The starting design was an 84-residue minibinder modelled against a response regulator from Oligoflexus. Its fourth strand paired with a target strand, its sheet lay across one neighbouring target helix, and its own first helix rested against another. The structures and binding effects described here were all calculated, and none was measured.

Target sequence: MIQKPCLIIAEDSRTIRDQLLFFLKLPELDVLPAEDGIEALALFDANKDRVRIILTDIHMPKLEGLELARILREDRSFTGPIIVLTQQGDNAMIRKARELGVNGWLIKPFKGEELLQIIKRILSEEKQKKKEVS

Starting design: NNNSPPKLRILKKERDGDIVAYILEVEVGDKKIIFRITVNVKEGKLLAIRWDKNDLTDDEFDRALDALFQFIDDVFLEYLLENQ

The predicted pose of the binder on its target:
């Protein structure tokens, strides 16, 4: 049986975290919430083989989102999408995030339908990449 | 690999209501980067920017990103003009 894919959300705002869980209700996807980068990393280590997407805010207690991304790339060899939840930033912020291993922005504020369509596209793209490699 | 401006082309466009997703290739010199964007054309909002793994330098990435944002502005202008 193929493991159910999961998405980790690292977001220290309880209100935003609850909204993301509500918006991302998909029967084929486990959405695992984390309050900070340390908890997100623990969830990753516990679910390594089935983690398909990391969504992270930038500013979080204990371990910030960009440092979480660097650890996942350098120390955990995670190759899947790491996407930052942010207000629209300038080119320098996008470049800095790229240097630290991020490969996408999701721009706040977003509606539930918008977020769900974006996540579905990412999941579809990851499935296609997996088929072409295998 | 000279002072030529980056070249952008649409590899794929998918629309679902007000939400449009693009897969874009940007050529900077002899290198390429794939951007994947999602926009809401009715509200004129950029929703997501993603990029595939690439070997662009920081300066090359900045030039590619400038081309991407110009494309996004053009998309919003085109929608506005077509729906007046």
């Amino acid at each position: 049986m193929i493991q159910k894919p999961c998405l980790i959300i690292a977001e220290d705002s309880r209100t935003i975290r609850d909204q993301l869980l509500f918006f991302l209700k998909l029967p084929e996807l486990d959405v695992l919430p984390a309050e900070d980068g340390i908890e997100a990393l623990a969830l990753f280590d516990a679910n390594k083989d089935r983690v398909r997407i990391i969504l992270t805010d930038i500013h979080m207690p204990k371990l910030e989102g960009l440092e979480l991304a660097r650890i996942l790339r350098e120390d955990r060899s995670f190759t899947g999408p790491i996407i930052v939840l942010t207000q629209q930033g300038d080119n320098a912020m996008i470049r800095k995030a790229r240097e630290l291993g991020v490969n996408g922005w999701l721009i706040k504020p977003f509606k539930g339908e918008e977020l769900l369509q974006i996540i579905k596209r990412i999941l579809s793209e990851e499935k296609q990449k997996k088929k072409e490699v295998s | 690999n000279n002072n030529s401006p980056p070249k952008l082309r649409i590899l794929k466009k998918e629309r679902d209501g007000d939400i449009v997703a693009y897969i874009l290739e940007v050529e900077v010199g002899d290198k390429k980067i794939i951007f994947r964007i999602t926009v809401n054309v009715k509200e004129g909002k950029l929703l997501a920017i993603r990029w595939d793994k690439n070997d662009l330098t920081d300066d090359e990435f900045d030039r590619a990103l400038d081309a991407l944002f110009q494309f996004i502005d053009d998309v919003f202008l085109e929608y506005l003009l077509e729906n007046q």

Backbone hydrogen bonds joined the binder's L47, I49 and W51 to the target's I107, W105 and N103. The target helix facing the sheet ran through E114, I118 and E125, while the other presented N91, I94, R95 and R98.

## Design 1: K45R+N54S

On the binder's fourth strand, K45 formed a salt bridge with the target's E114, and in the following loop N54 hydrogen-bonded to the target's R98. With K45R+N54S, the design was predicted to bind more tightly and became the working design. Both interactions survived, although R45 also sat near the target's positive K111. Arginine's broader charged tip may suit E114, but neither swap was tried alone.

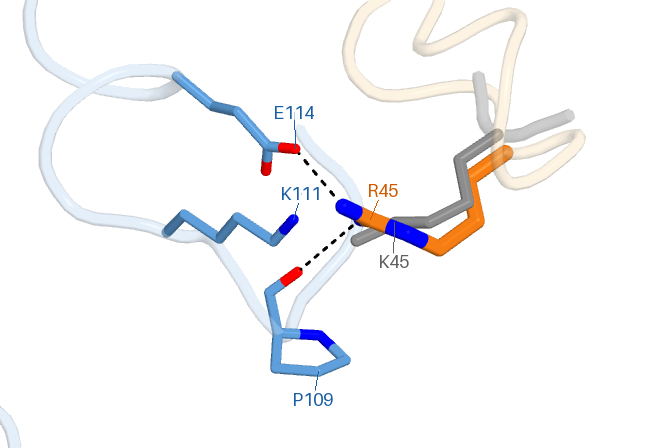
K45R beside the target's P109, K111 and E114, with the old side chain gray, the new one orange and target residues blue. Each close-up shows one of several predicted models, with close polar atoms joined by dashes; only those that persist from model to model count as bonds in the text.

## Design 2: L65Q+D66H

In the binder's helix, L65 leaned on the target's N91 and I94, and D66 hydrogen-bonded to N91. L65Q+D66H was predicted to be neutral and was not kept. H66 made no lasting contact, but Q65 bonded to N91 while still touching I94, so one hydrogen bond may have replaced another.

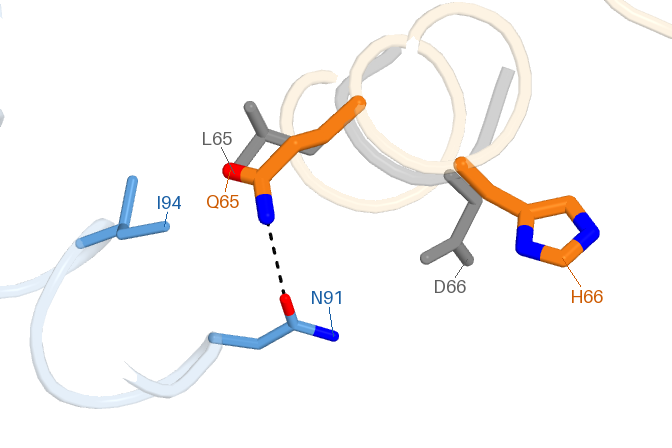
L65Q+D66H with the target's N91 and I94.

## Design 3: D59E

D59E lengthened a binder helix residue that had no consistent target partner. Predicted binding was unchanged, and the working design stood. Glutamate found no partner either.

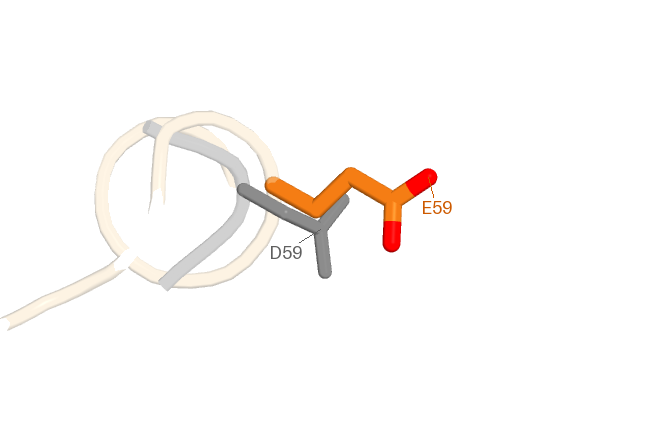
D59E, with no target residue near enough to draw.

## Design 4: R50W+D58G

The binder's R50, on the fourth strand, touched the target's I83, G104 and I122 and formed a salt bridge with E125. Its helix residue D58 lay against the target's R95 and the similarly charged E99. Together, R50W+D58G came out neutral in the prediction and was set aside. W50 rested on the target's R121 and I122, G58 only grazed R95, and the binder's D52 gained a salt bridge with the target's K129. That bridge and less repulsion from E99 may have offset losing the link to E125.

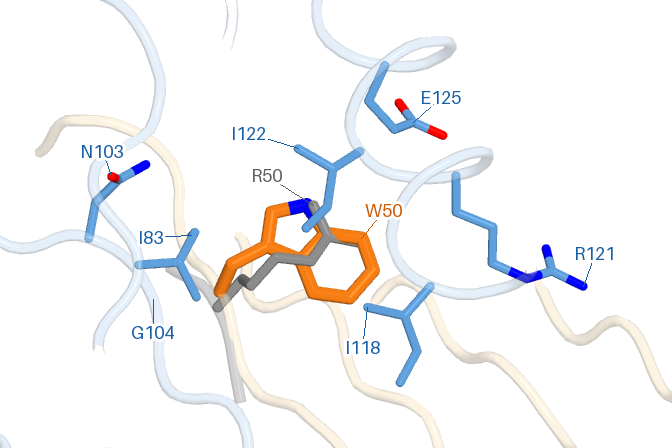
R50W among the target's I83, G104, R121, I122 and E125.

## Design 5: W51V

At the end of the paired binder strand, W51 touched the target's I94, R98 and V102 through G104, and hydrogen-bonded to the backbones of V102 and N103. W51V was predicted to be beneficial and joined the working design. Valine kept the bond to N103 and settled against N103 and W105, while the binder's I49 also gained contact with W105. A small, branched residue favours strand geometry and may have let the strands fit together better.

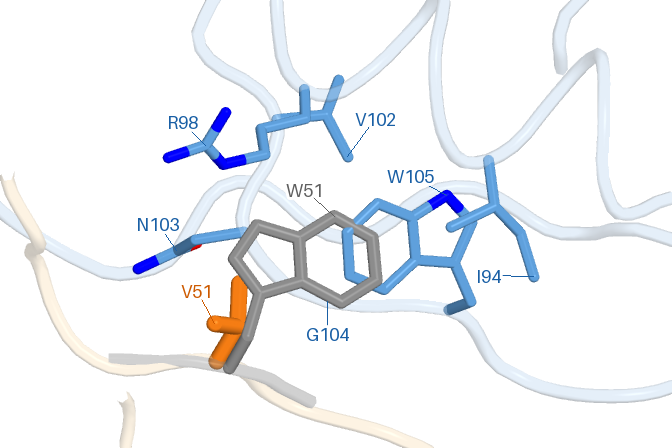
W51V with the target's I94, R98 and V102 through W105.

## Design 6: R50G+S54Y

R50G+S54Y replaced the binder arginine that met the target's G104, I122 and E125, along with the serine bonded to the target's R98. This design was predicted to bind more weakly and was dropped. G50 scarcely reached the target, Y54 lay against R98 without the hydrogen bond, and the binder's F61 lost touch with R98. The missing polar interactions or glycine's flexibility within a strand could be responsible.

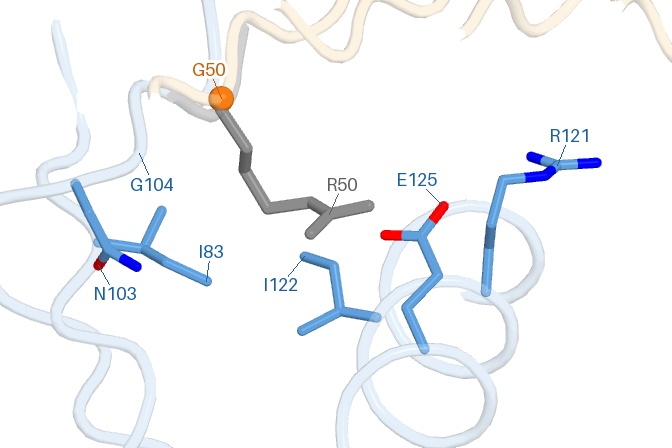
R50G near the target's N103, G104, I122 and E125.

## Design 7: E14A+F69Y

E14, on the binder's first strand, formed a salt bridge with the target's R121, and F69 in its helix touched the target's I94. The prediction for E14A+F69Y was neutral, so neither swap stayed. A14 hardly reached R121, while Y69 hydrogen-bonded to the backbone of the target's G89. Either the changes cancelled or neither mattered much.

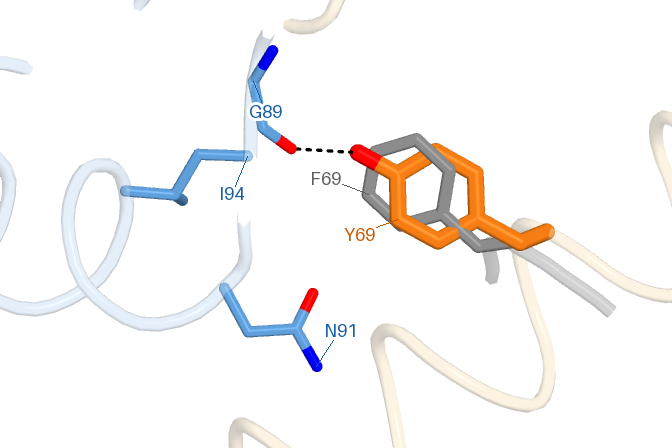
F69Y with the target's G89, N91 and I94.

## Design 8: L46Q+I49L

Along the paired strand, the binder's L46 touched the target's I107, and I49 met the target's W105 through both backbone and side chain. L46Q+I49L left predicted binding about the same and was not adopted. Q46 largely lost I107, but L49 preserved both W105 interactions, and the binder's R50 gained a salt bridge with the target's E126. Keeping the strand pairing intact may have been enough.

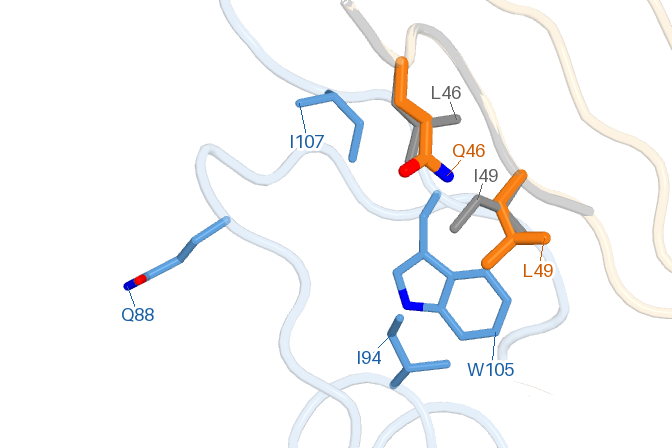
L46Q+I49L beside the target's Q88, I94, W105 and I107.

## Design 9: V51T

V51T added a hydroxyl where the binder's valine lay against the target's N103 and W105. It was predicted to be neutral, and valine stayed. Threonine kept the backbone bond to N103 and the contact with W105, suggesting that the shared branched shape mattered more than polarity.

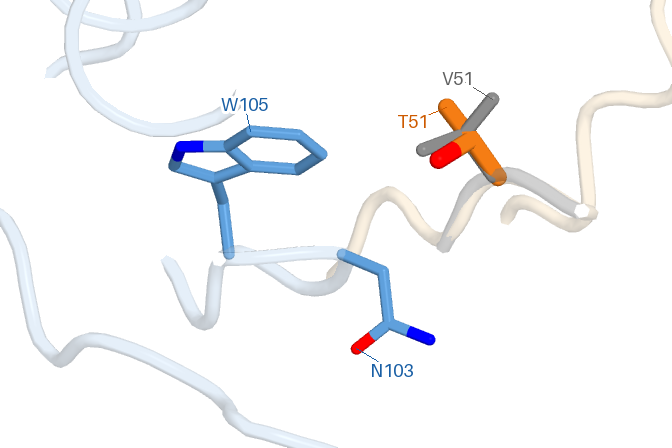
V51T with the target's N103 and W105.

## Design 10: A48F

A48, midway along the paired binder strand, touched only the target's I118. The A48F design was predicted to bind more tightly and took over as the working design. The ring reached the target's I83, G104, W105, L106, I118 and I122, apparently filling a hydrophobic pocket between strand and helix that alanine had left open. The binder's R50 shifted from G104 and I122 toward the target's P81 and E126.

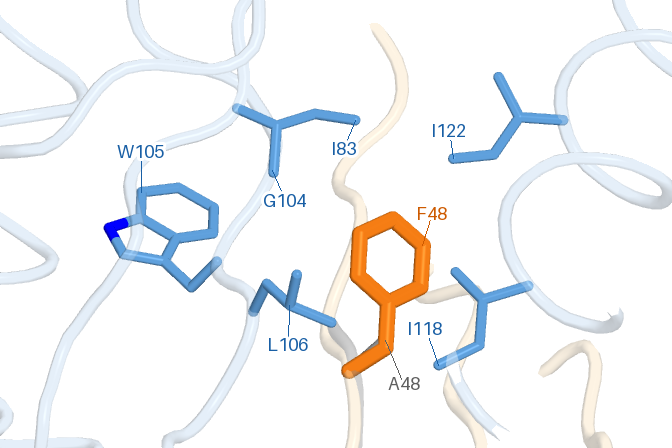
A48F among the target's I83, G104, W105, L106, I118 and I122.

## Design 11: D62E

The binder's helix residue D62 formed a salt bridge with the target's R95. D62E had no appreciable predicted effect and was passed over. Glutamate held no stable contact, so this bridge probably contributed little.

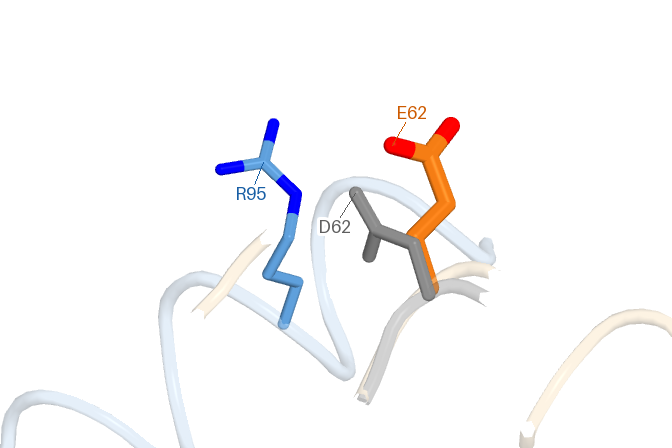
D62E near the target's R95.

## Design 12: F61Q

F61, in the binder's helix, lay against the target's I94, R95 and R98. F61Q was predicted to be deleterious and was discarded. Glutamine hydrogen-bonded to R98 but gave up the ring's broad contact. Covering I94 and the carbon stems of the two arginines was probably worth more than that bond.

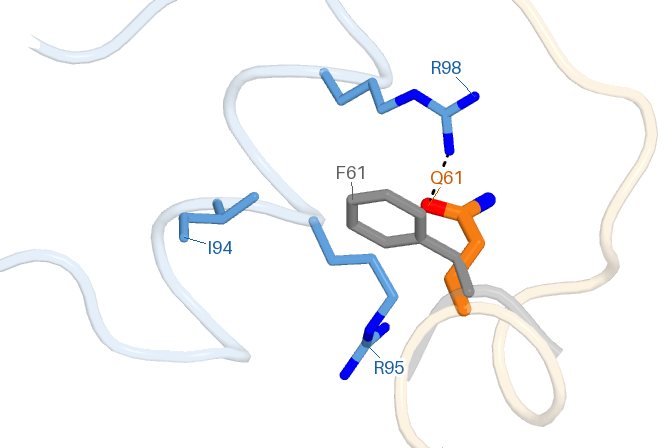
F61Q with the target's I94, R95 and R98.

## Design 13: F48M

F48M changed the binder residue sitting in the target pocket around I83, L106 and I118. Binding was predicted to hold steady, and phenylalanine remained. Methionine lost the target's W105 and I122 but still reached I83, G104, L106 and I118. The pocket seemed to need hydrophobic bulk, whether aromatic or not.

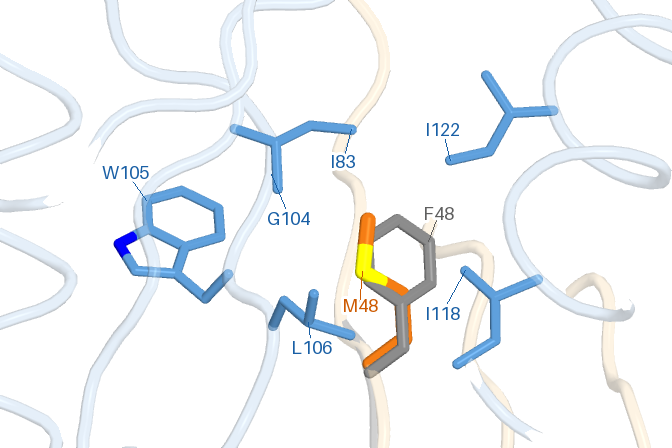
F48M among the target's I83, G104, W105, L106, I118 and I122.

## Design 14: A21M+T38F

On the binder's second and third strands, A21 touched the target's R121 and T38 touched its I118. A21M+T38F was predicted to be neutral and went no further. Both old contacts persisted, and F38 also reached R121. The added bulk may have lain along the helix without filling a cavity.

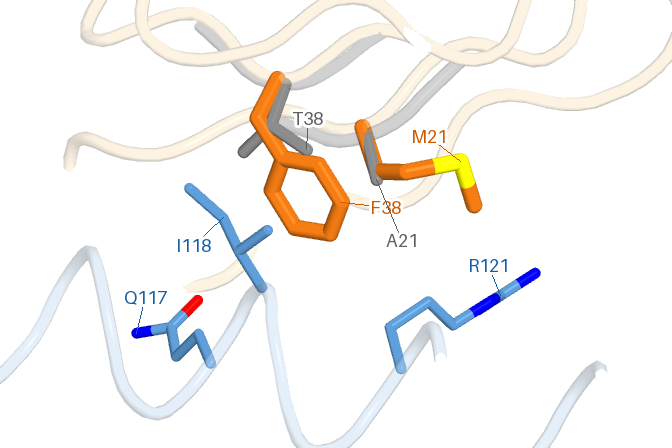
A21M+T38F against the target's Q117, I118 and R121.

## Design 15: R50W

The binder's R50 now touched the target's P81 and formed salt bridges with E125 and E126. R50W, this time alone, was predicted to weaken binding and was rejected. Tryptophan met the target's P81 and N103 but could replace neither bridge. Its neutral showing in design 4 came with D58G, with other neighbours, and before R50 had engaged E126, any of which could explain the difference.

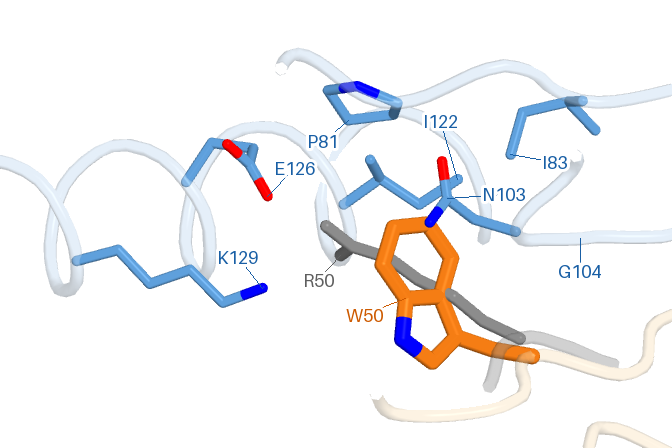
R50W near the target's P81, N103, I122, E126 and K129.

## Design 16: F69A

F69 in the binder's helix now touched the target's G89, N91 and I94. The predicted effect of F69A was neutral, leaving the working design as it was. Alanine lost these contacts, and the binder's L46 parted from the target's I107. The contacts do not explain why this cost so little.

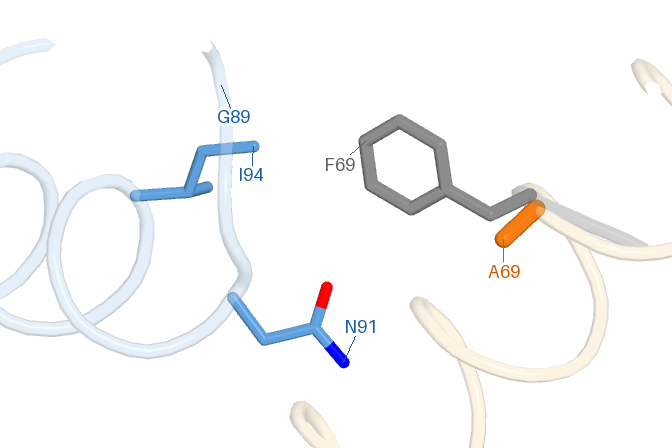
F69A with the target's G89, N91 and I94.

## Design 17: T38A+R45Y

The binder's T38 rested on the target's I118, while R45 formed a salt bridge with the target's E114 and a hydrogen bond to the backbone of P109. Weaker binding was predicted for T38A+R45Y, and both swaps were dropped. A38 only brushed I118, and Y45 hydrogen-bonded to E114 without the charge pairing or the P109 bond. Losses at either position could account for the result.

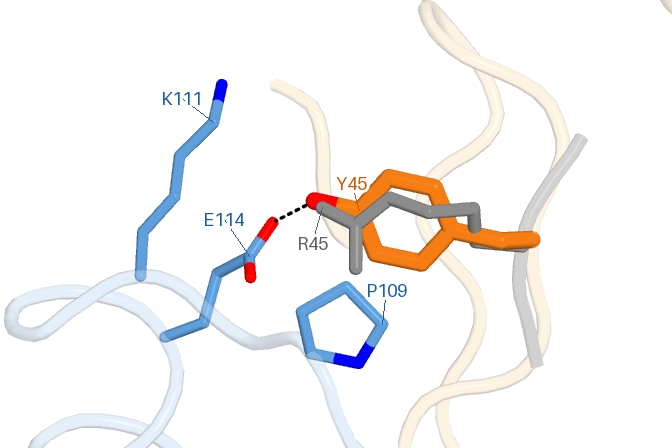
R45Y beside the target's P109, K111 and E114.

## Design 18: F61T

F61T replaced the binder ring spanning the target's I94, R95 and R98. The swap was predicted to be deleterious, so F61 stayed. Threonine touched and hydrogen-bonded to R98 alone. As with glutamine, a polar bond apparently could not replace the wider nonpolar contact.

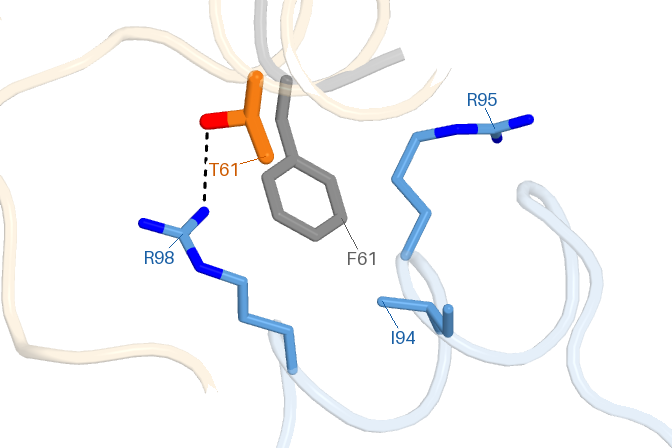
F61T with the target's I94, R95 and R98.

## Design 19: L46Y+L65T

The binder's strand residue L46 touched the target's I107, and its helix residue L65 touched the target's N91 and I94. L46Y+L65T was predicted to bind more weakly and was not retained. Y46 kept I107 and bonded to the backbone of the target's G89, while T65 lost its hold on the target. Threonine is short and a poor helix former, but tyrosine's bulk could also have been at fault.

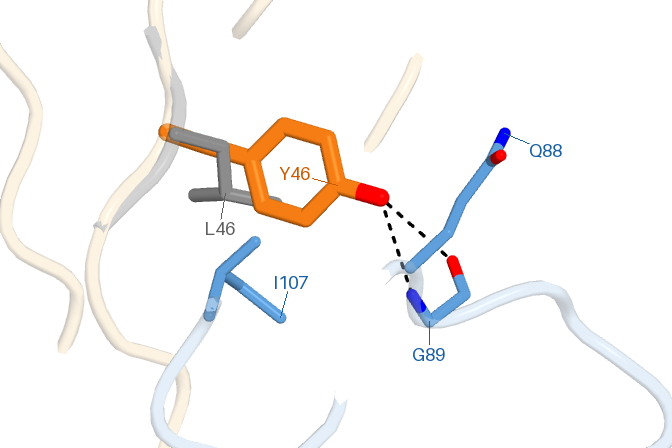
L46Y with the target's Q88, G89 and I107.

## The final design

The best design overall was design 10, carrying K45R+A48F+W51V+N54S. It was predicted to bind far more tightly than the start, with a confidently modelled interface.

Final design: NNNSPPKLRILKKERDGDIVAYILEVEVGDKKIIFRITVNVKEGRLLFIRVDKSDLTDDEFDRALDALFQFIDDVFLEYLLENQ

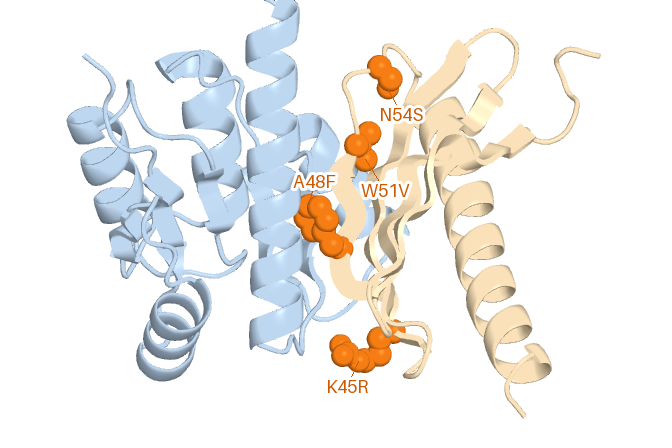
The final complex, with the target pale blue, the binder pale orange and the side chains that differ from the start as orange spheres.

## What this target wants

The predictions favoured a binder strand paired with the target's N103, W105 and I107. On that strand, position 48 did best with a large hydrophobic residue, phenylalanine or methionine, reaching toward the target's I83, L106 and I118. Position 51 preferred small, branched valine or threonine to tryptophan. In the binder's helix, phenylalanine at 61 was favoured over the target's I94, R95 and R98.

Around this core, the predictions favoured arginine at binder position 50, facing the target's E125 and E126. Arginine at 45, facing the target's E114, and serine at 54, facing its R98, were supported only as a pair. Binder positions 59, 62 and 69 tolerated the changes tried, and extra bulk at 21 and 38 brought no predicted gain. The models argued against leaving the pocket at 48 unfilled, trading the ring at 61 for a polar residue, or giving up the salt bridges at 50 with nothing to compensate.